Design review of a minibinder against a DUF2190 family protein

The target is a DUF2190 family protein from Chloroflexota, or possibly one domain of it.

Target sequence: MIPSFLLAKLYVKGSLKNTDSGFEFSLKNIIDSTMLIGIGPITAGAMNYEGESVALITADRTVNGPELSRNNPVPVRMGVPLKVAVAGDQLAAGAQKITVTATTSDIGKIKFDISDSVA

Starting minibinder sequence: NMSEEEKRKLQIEFYKALIEYMKELEKAFEKKKKKKEKGELDEEIRKEGQGVVNFAEYILKVMKRRFPKDMKEVKELRELIKRFKELLEQ

The two are predicted to dock like this:
Amino acid sequence: MIPSFLLAKLYVKGSLKNTDSGFEFSLKNIIDSTMLIGIGPITAGAMNYEGESVALITADRTVNGPELSRNNPVPVRMGVPLKVAVAGDQLAAGAQKITVTATTSDIGKIKFDISDSVA
Amino acid sequence: NMSEEEKRKLQIEFYKALIEYMKELEKAFEKKKKKKEKGELDEEIRKEGQGVVNFAEYILKVMKRRFPKDMKEVKELRELIKRFKELLEQ
């Protein structure tokens, strides 16, 4: 049970924004290099988005949540931003709290909140 | 991409945040233990504490690979883990 406020430090402040098809935010791993093997659910207010609605975007590739597994991980190198894109409703302007669930190869399942404002 | 200096600075800030959290949690657990009739911690509290210890041990391993073992934060975290384990065993 890793405290949410510690994992929230992975969030790139200011990166939460709407897109044409939903919203996105960025995480920056400052702990140690690892592999993401699962993503989701992601919660925004009353809306819950399972991994099918989530894509991970790196410099090299875009990987949809259902493609993630131990056999098809996304490397998360230390200091390199990872963009998380959610296909769904755009967020209302103002303060937003996003709950992120993911599975890493090193730590296992992690869950944490990020908070930011949407313009 | 972050420079190596930026990475080290943010890592140290993360370690300090973990250390401060564990110090605050230690005080909170000691207070709750004193309020109990038998001087024992609840099972929910023990599970929370054990989870923090497990994560802190993982972080200590990372720190030992990346930083000198005589660094202040390494020494502090090692001592906190020891104290926390003793607290949870009481």
């Amino acid at each position: 049970m890793i405290p949410s406020f510690l994992l929230a430090k992975l969030y790139v402040k200011g990166s939460l924004k709407n897109t044409d098809s939903g919203f996105e935010f960025s995480l920056k791993n400052i702990i140690d290099s690892t592999m993401l093997i699962g993503i989701g659910p992601i919660t925004a207010g009353a809306m819950n988005y399972e991994g099918e609605s989530v894509a991970l975007i790196t410099a090299d590739r875009t990987v949809n949540g259902p493609e993630l597994s131990r056999n098809n991980p996304v490397p998360v190198r230390m200091g390199v931003p990872l963009k998380v894109a959610v296909a769904g409703d755009q967020l209302a302007a103002g303060a937003q709290k996003i709950t992120v669930t993911a599975t890493t190869s090193d730590i296992g399942k992690i869950k944490f909140d990020i908070s930011d404002s949407v313009a | 991409n972050m420079s190596e200096e930026e990475k080290r600075k943010l890592q140290i800030e993360f370690y300090k945040a973990l250390i401060e959290y564990m110090k605050e949690l230690e005080k909170a657990f000691e207070k709750k233990k004193k309020k109990k009739e038998k001087g024992e911690l609840d099972e929910e509290i023990r599970k929370e504490g054990q989870g923090v210890v497990n994560f802190a041990e993982y972080i200590l391993k990372v720190m030992k690979r990346r930083f000198p073992k005589d660094m202040k934060e390494v020494k502090e975290l090692r001592e906190l883990i020891k104290r926390f384990k003793e607290l949870l065993e009481q």

Every structure and binding outcome here comes from computation, and none has been measured.

The first design makes the edits L10E and R66W in the starting binder, which serves as the running best. Leu10, on the binder's first helix, rests against the target's Ile30, while Arg66, on the second, forms a salt bridge with the target's Asp32 and leans on its Met78. The double mutant is predicted to bind the target more avidly than the running best. Glu10 still touches Ile30, and Trp66 hydrogen bonds to Asp32 while staying against Met78. An indole plausibly suits this spot by offering a donor to the acid and a broad face to the methionine, though either edit could account for the gain. Both are carried forward.

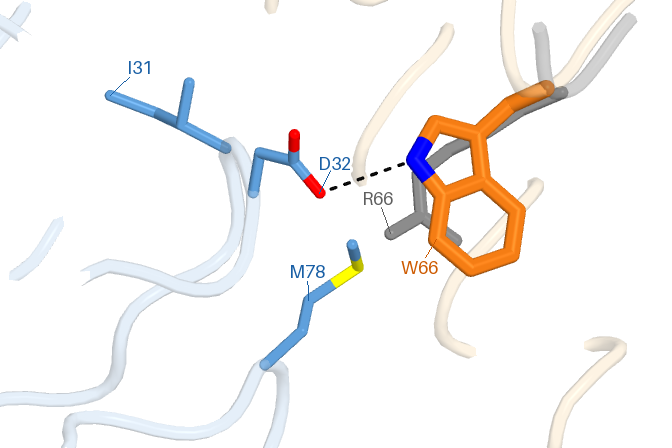
R66W beside the target's Ile31, Asp32 and Met78, with the old side chain in gray, the new one in orange and target residues in blue. Dashes in these pictures mark polar contacts in a single prediction; only those that persist from model to model count as bonds in the text.

Next come A17S and F29L, both on the first helix. The binder's Ala17 only grazes the target's Phe5, Leu6 and Lys9, and its Phe29 has no lasting contact with the target. Relative to the running best, the predicted effect on binding is essentially nothing. Ser17 lies against Lys9, and Leu29 stays clear of the target. One small side chain probably serves as well as another at position 17. Neither edit is kept.

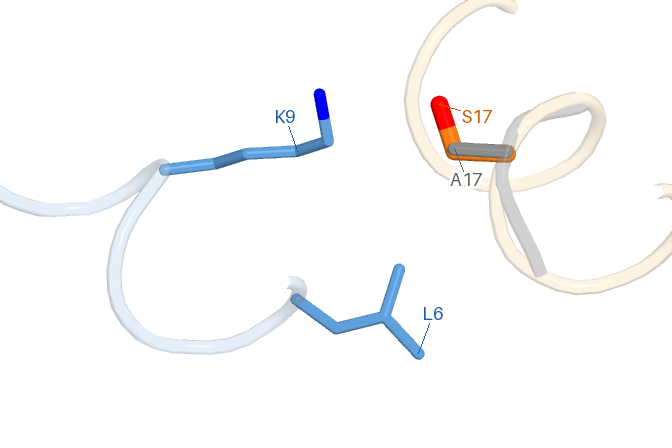
A17S with the target's Leu6 and Lys9.

N1S and Y58N change the binder's first residue, which brushes the target's Gly79, and a second-helix tyrosine that packs against the target's Asp106 and Ile107. In the prediction, this variant's binding underperforms the running best by a wide margin. Ser1 brushes Gly79 as before, but Asn58 scarcely reaches either of the tyrosine's partners. Losing the ring that covers this target loop is the likelier cause, although the edits are not separated. Both are dropped.

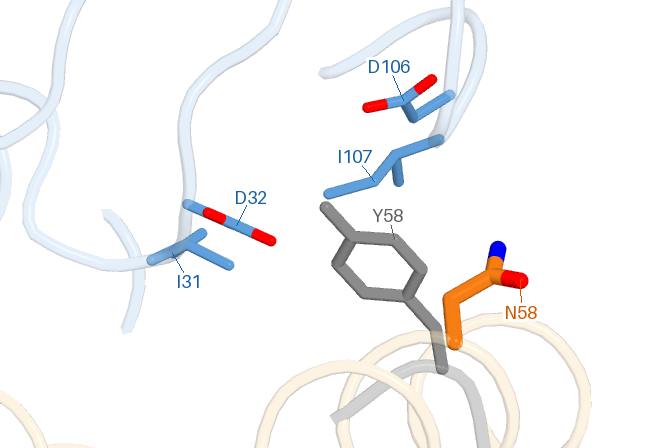
Y58N with the target's Ile31, Asp32, Asp106 and Ile107.

V62K and R65N alter two second-helix residues that meet the target's Asp32, Val62 by packing and Arg65 through a salt bridge. This mutant should, by prediction, bind less avidly than the running best. Lys62 takes over the salt bridge, and Asn65 makes a hydrogen bond to the same aspartate. Elsewhere, the binder's Met2 gains a backbone hydrogen bond with the target's Gly79, and the binder's Ile59 meets the target's Ile31. Moving the positive charge seems not to preserve its value, perhaps because lysine is too long for position 62 or because the charge belongs at 65. The running best stands.

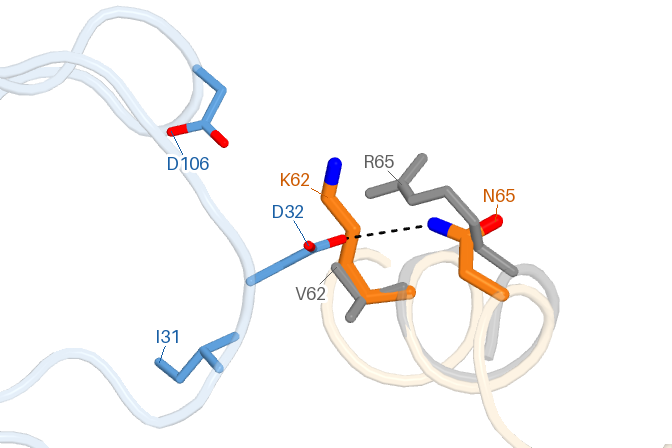
V62K and R65N with the target's Ile31, Asp32 and Asp106.

Another design pairs L18V with R65N. Leu18, on the binder's first helix, sits against the target's Leu6, and Arg65 again starts from its salt bridge with the target's Asp32. The expected effect on binding, relative to the running best, is to reduce it. Val18 still reaches Leu6, but Asn65 now holds no stable contact with the target. Both designs containing R65N fall behind, which points to the missing charge, though the shorter valine may contribute. These edits are set aside.

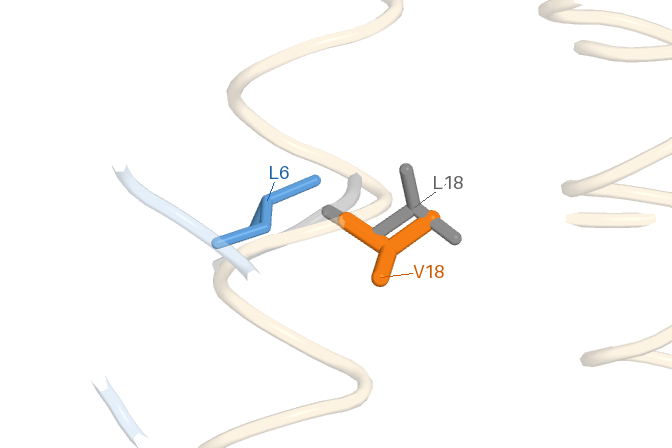
L18V with the target's Leu6.

K7L, made alone, replaces a lysine early in the binder's first helix that lies against the target's Met78. The variant's modelled binding outperforms the running best. Leu7 keeps Met78 and also reaches the target's Ile30 and Gly79. Nearby, the binder's Met2 forms a backbone hydrogen bond with Gly79, and its Glu10 makes a salt bridge with the target's Lys28. A branched hydrocarbon probably fits this largely nonpolar patch better than a flexible, charged chain, and may help seat the neighbouring residues. K7L joins the running best.

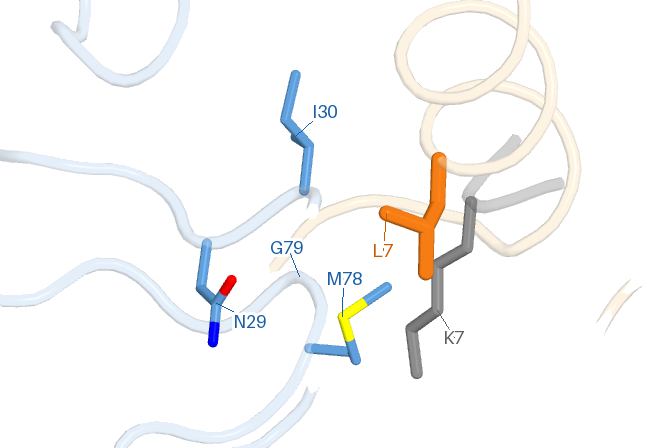
K7L with the target's Asn29, Ile30, Met78 and Gly79.

F55V and W66A shrink two aromatic residues on the binder's second helix, where Phe55 contacts the target's Ile2 and Trp66 covers the target's Met78. The mutant is expected to bind less avidly than the running best. Val55 touches the target's Met1 as well as Ile2, whereas Ala66 loses hold of the target. The binder's Gln11 also leaves Met78 for the target's Ile30, packing there and hydrogen bonding to its backbone. Uncovering Met78 at position 66 is a reasonable explanation, but the smaller residue at 55 could share the blame. Neither edit is carried forward.

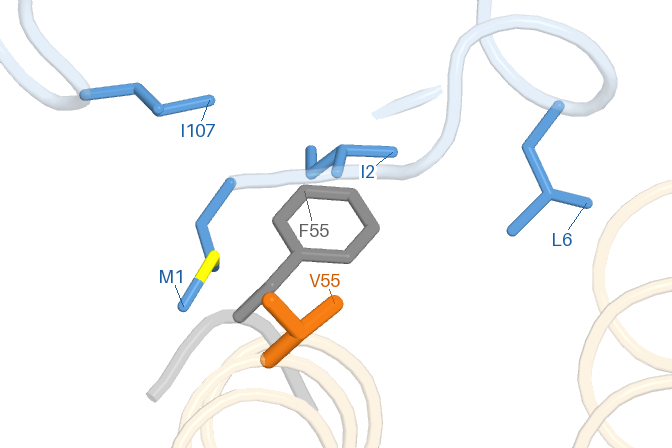
F55V with the target's Met1, Ile2, Leu6 and Ile107.

Q90N shortens the binder's C-terminal glutamine, which makes no persistent contact with the target. What this does to computed binding, relative to the running best, is essentially nothing. Asn90 is equally uninvolved, as might be expected of a conservative change away from the interface. Gln90 stays.

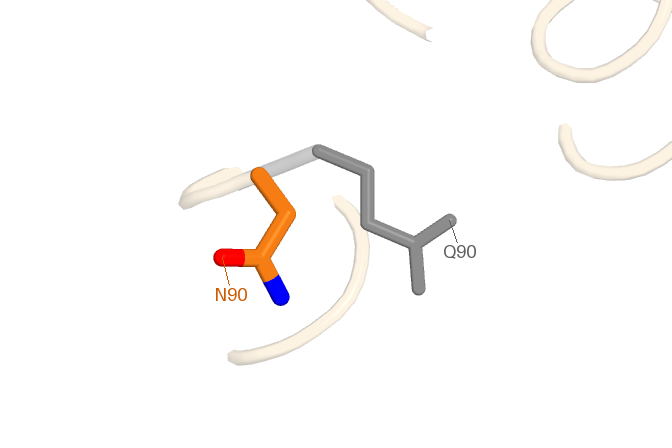
Q90N, with no target residue near enough to be drawn.

F14Y adds a hydroxyl to a first-helix ring that nestles among the target's Leu6, Lys9, Ile30 and Ile31. The variant's predicted binding underperforms the running best. Tyr14 keeps all those neighbours and adds a hydrogen bond to the backbone of Leu6. The binder also gains packing between its Val52 and the target's Pro3 and between its Phe55 and Leu6, while its Met2 slips off Ile30. The added contacts do not explain a loss. Possibly, burying a hydroxyl in this mostly hydrophobic site costs more than the hydrogen bond repays. Phe14 is retained.

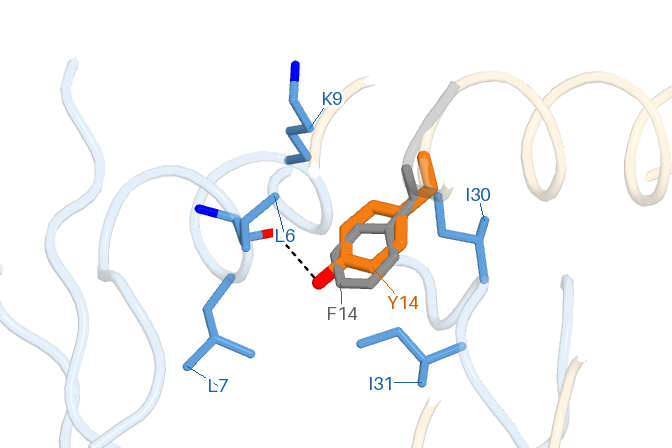
F14Y with the target's Leu6, Leu7, Lys9, Ile30 and Ile31.

E10W and Q11W put tryptophans side by side on the first helix. The binder's Glu10 pairs with the target's Lys28 and touches its Ile30, and the binder's Gln11 rests on the target's Met78. This mutant is predicted to bind far less avidly than the running best. The model cannot place it on the target with confidence, so no new contacts can be described. Two bulky rings may crowd this end of the interface, and the salt bridge to Lys28 is no longer possible. Both edits are discarded.

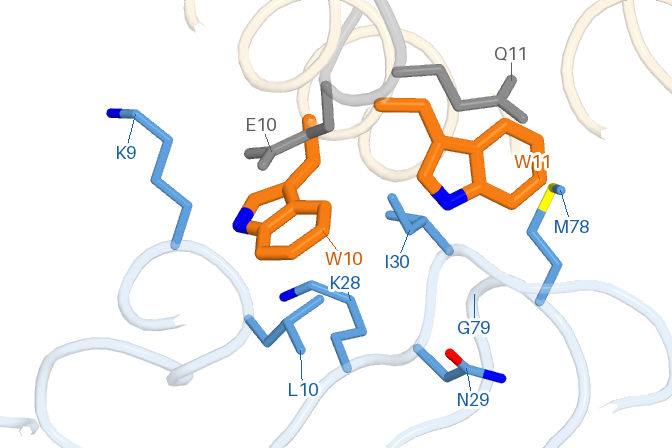
E10W and Q11W with the target's Lys9, Leu10, Lys28, Asn29, Ile30, Met78 and Gly79.

A17K and R65D act on the binder's Ala17, which now lies against the target's Lys9, and on its Arg65, the salt-bridge partner of the target's Asp32. Their predicted effect, relative to the running best, is to reduce binding. Lys17 remains against Lys9, Asp65 makes no sustained contact, and the binder's Gln11 comes off the target's Met78. Each edit sets a charge near a like charge, so repulsion at either site could be responsible. The running best is unchanged.

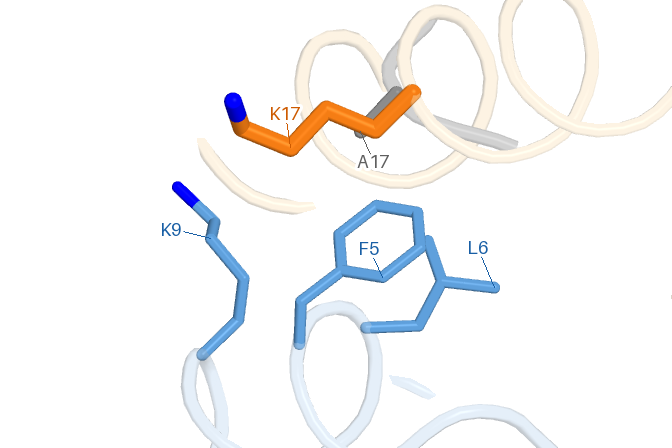
A17K with the target's Phe5, Leu6 and Lys9.

Y58H and R65K revisit the second helix. The binder's Tyr58 packs against the target's Asp106 and Ile107 and now also hydrogen bonds to Asp106, while its Arg65 pairs with the target's Asp32. The variant's modelled binding parallels the running best. His58 preserves the packing without the hydrogen bond, and Lys65 preserves the salt bridge. Set beside the asparagine designs, this suggests that a ring at 58 and a positive charge at 65 matter more than the exact residues. Neither edit is adopted.

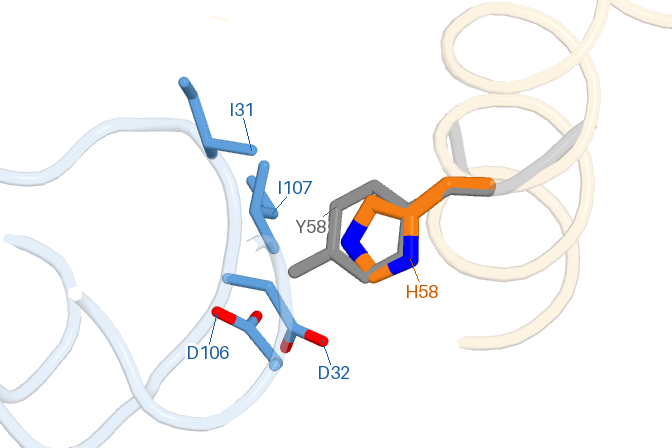
Y58H with the target's Ile31, Asp32, Asp106 and Ile107.

E13D and V62A each shorten a binder side chain. Glu13, on the first helix, has no regular partner on the target, and Val62 sits against the target's Asp32. The mutant is expected to bind more avidly than the running best. Asp13 remains unengaged and Ala62 still touches Asp32, but the binder's Tyr58 now reaches the target's Ile31 and its Trp66 regains the hydrogen bond to Asp32. A smaller residue at 62 may let the helix settle closer, which would also fit the setback with lysine there, though E13D cannot be excluded. Both edits enter the running best.

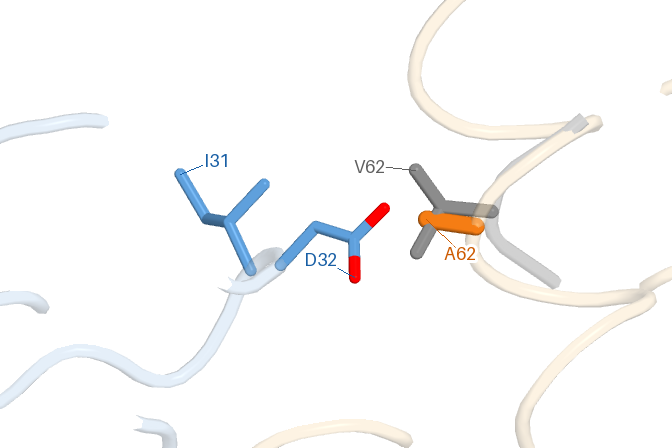
V62A with the target's Ile31 and Asp32.

K36G and W66H change a binder loop lysine that stays off the target and the tryptophan that hydrogen bonds to the target's Asp32 and covers its Met78. What they do to predicted binding, relative to the running best, is essentially nothing. Gly36 makes no contact, and His66 maintains both of the tryptophan's interactions. The binder's Leu7 loses the target's Met78 and Gly79, and its Gln11 trades Met78 for a hydrogen bond to the backbone of the target's Ile30. The contacts do not show why these shifts have no apparent cost. The edits are not kept.

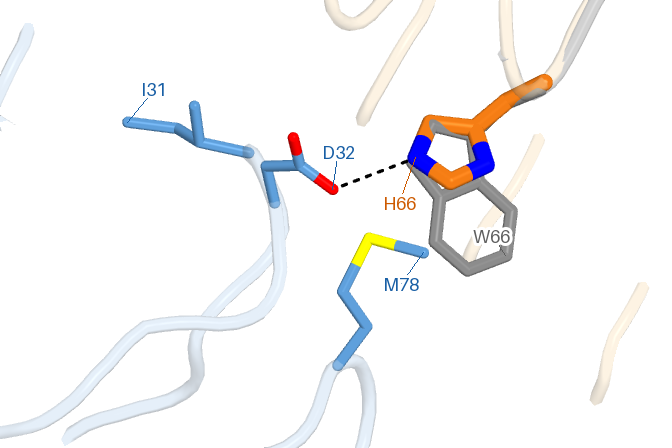
W66H with the target's Ile31, Asp32 and Met78.

E4K and R65K reverse the charge of a first-helix glutamate that does not engage the target and replace the arginine paired with the target's Asp32. This variant's computed binding parallels the running best. Lys4 finds no partner, and Lys65 keeps the salt bridge, although the binder's Trp66 loses its hydrogen bond to Asp32. Lysine again appears to be an adequate stand-in at 65. The running best stays as it is.

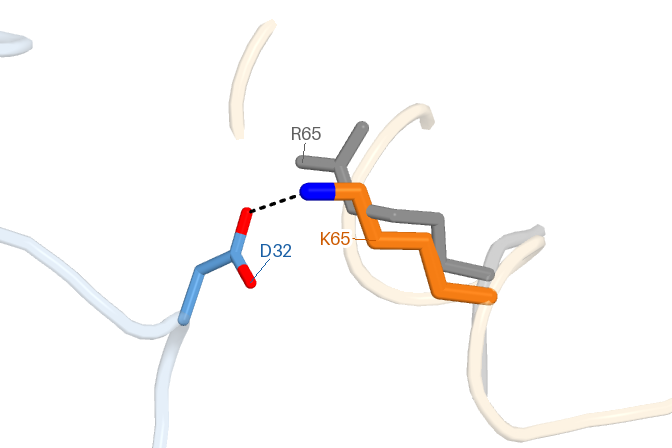
R65K with the target's Asp32.

W66H is then made alone, replacing the binder tryptophan that spans the target's Asp32 and Met78. The mutant is predicted to bind about as well as the running best does. His66 keeps the hydrogen bond and the packing. The binder's Gln11 again swaps Met78 for the backbone of the target's Ile30, and the binder's Ile59 meets the target's Ile31. A smaller ring with a hydrogen-bond donor therefore seems sufficient here. Trp66 is retained.

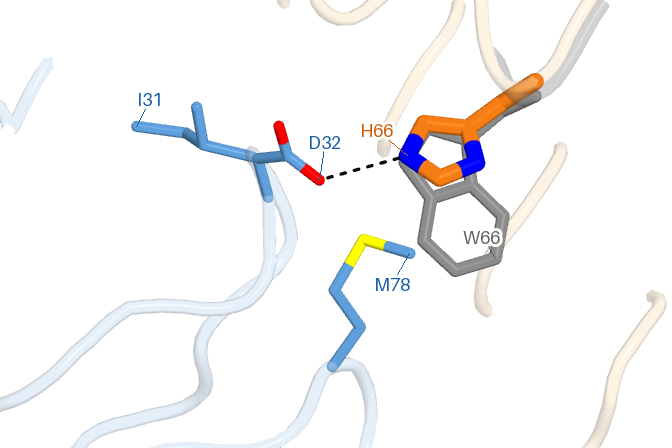
W66H, made alone, with the target's Ile31, Asp32 and Met78.

The best design overall carries K7L, L10E, E13D, V62A and R66W. It is predicted to bind far better than the starting design, with a confidently modelled interface.

Final sequence: NMSEEELRKEQIDFYKALIEYMKELEKAFEKKKKKKEKGELDEEIRKEGQGVVNFAEYILKAMKRWFPKDMKEVKELRELIKRFKELLEQ

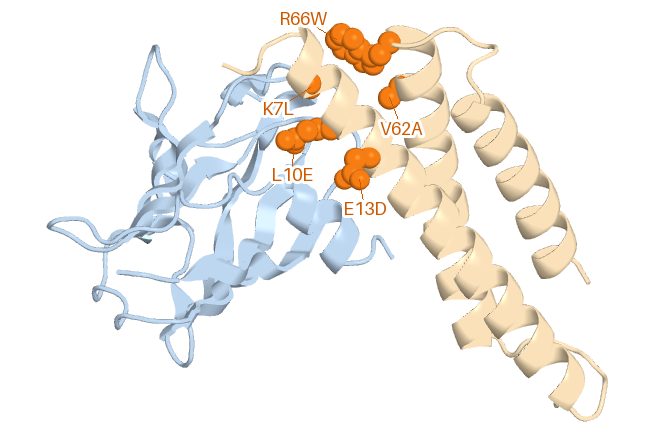
The final complex, with the target in pale blue, the binder in pale orange and side chains that differ from the start as orange spheres.

On the binder's first helix, the predictions favor nonpolar side chains against the target's hydrophobic surface. The clearest evidence comes from single edits, which prefer leucine to lysine at 7, against the target's Ile30, Met78 and Gly79, and phenylalanine to tyrosine at 14, among its Leu6, Lys9, Ile30 and Ile31. Paired edits suggest glutamate at 10, near the target's Lys28, and a small, uncharged residue at 17. The binder's Met2, Leu18 and Tyr21 complete this side, though none is tested alone.

On the second helix, where Phe55 meets the target's Ile2, the predictions favor a ring at 58 over the target's Asp106 and Ile107. Around the target's Asp32, they favor a small residue at 62, arginine or lysine at 65, and tryptophan or histidine at 66, which also covers the target's Met78. They argue against a hydroxyl at 14, tryptophans together at 10 and 11, loss of the ring at 58 or 66, and a neutral or acidic residue at 65, with the caution that only the first of these rests on an isolated edit.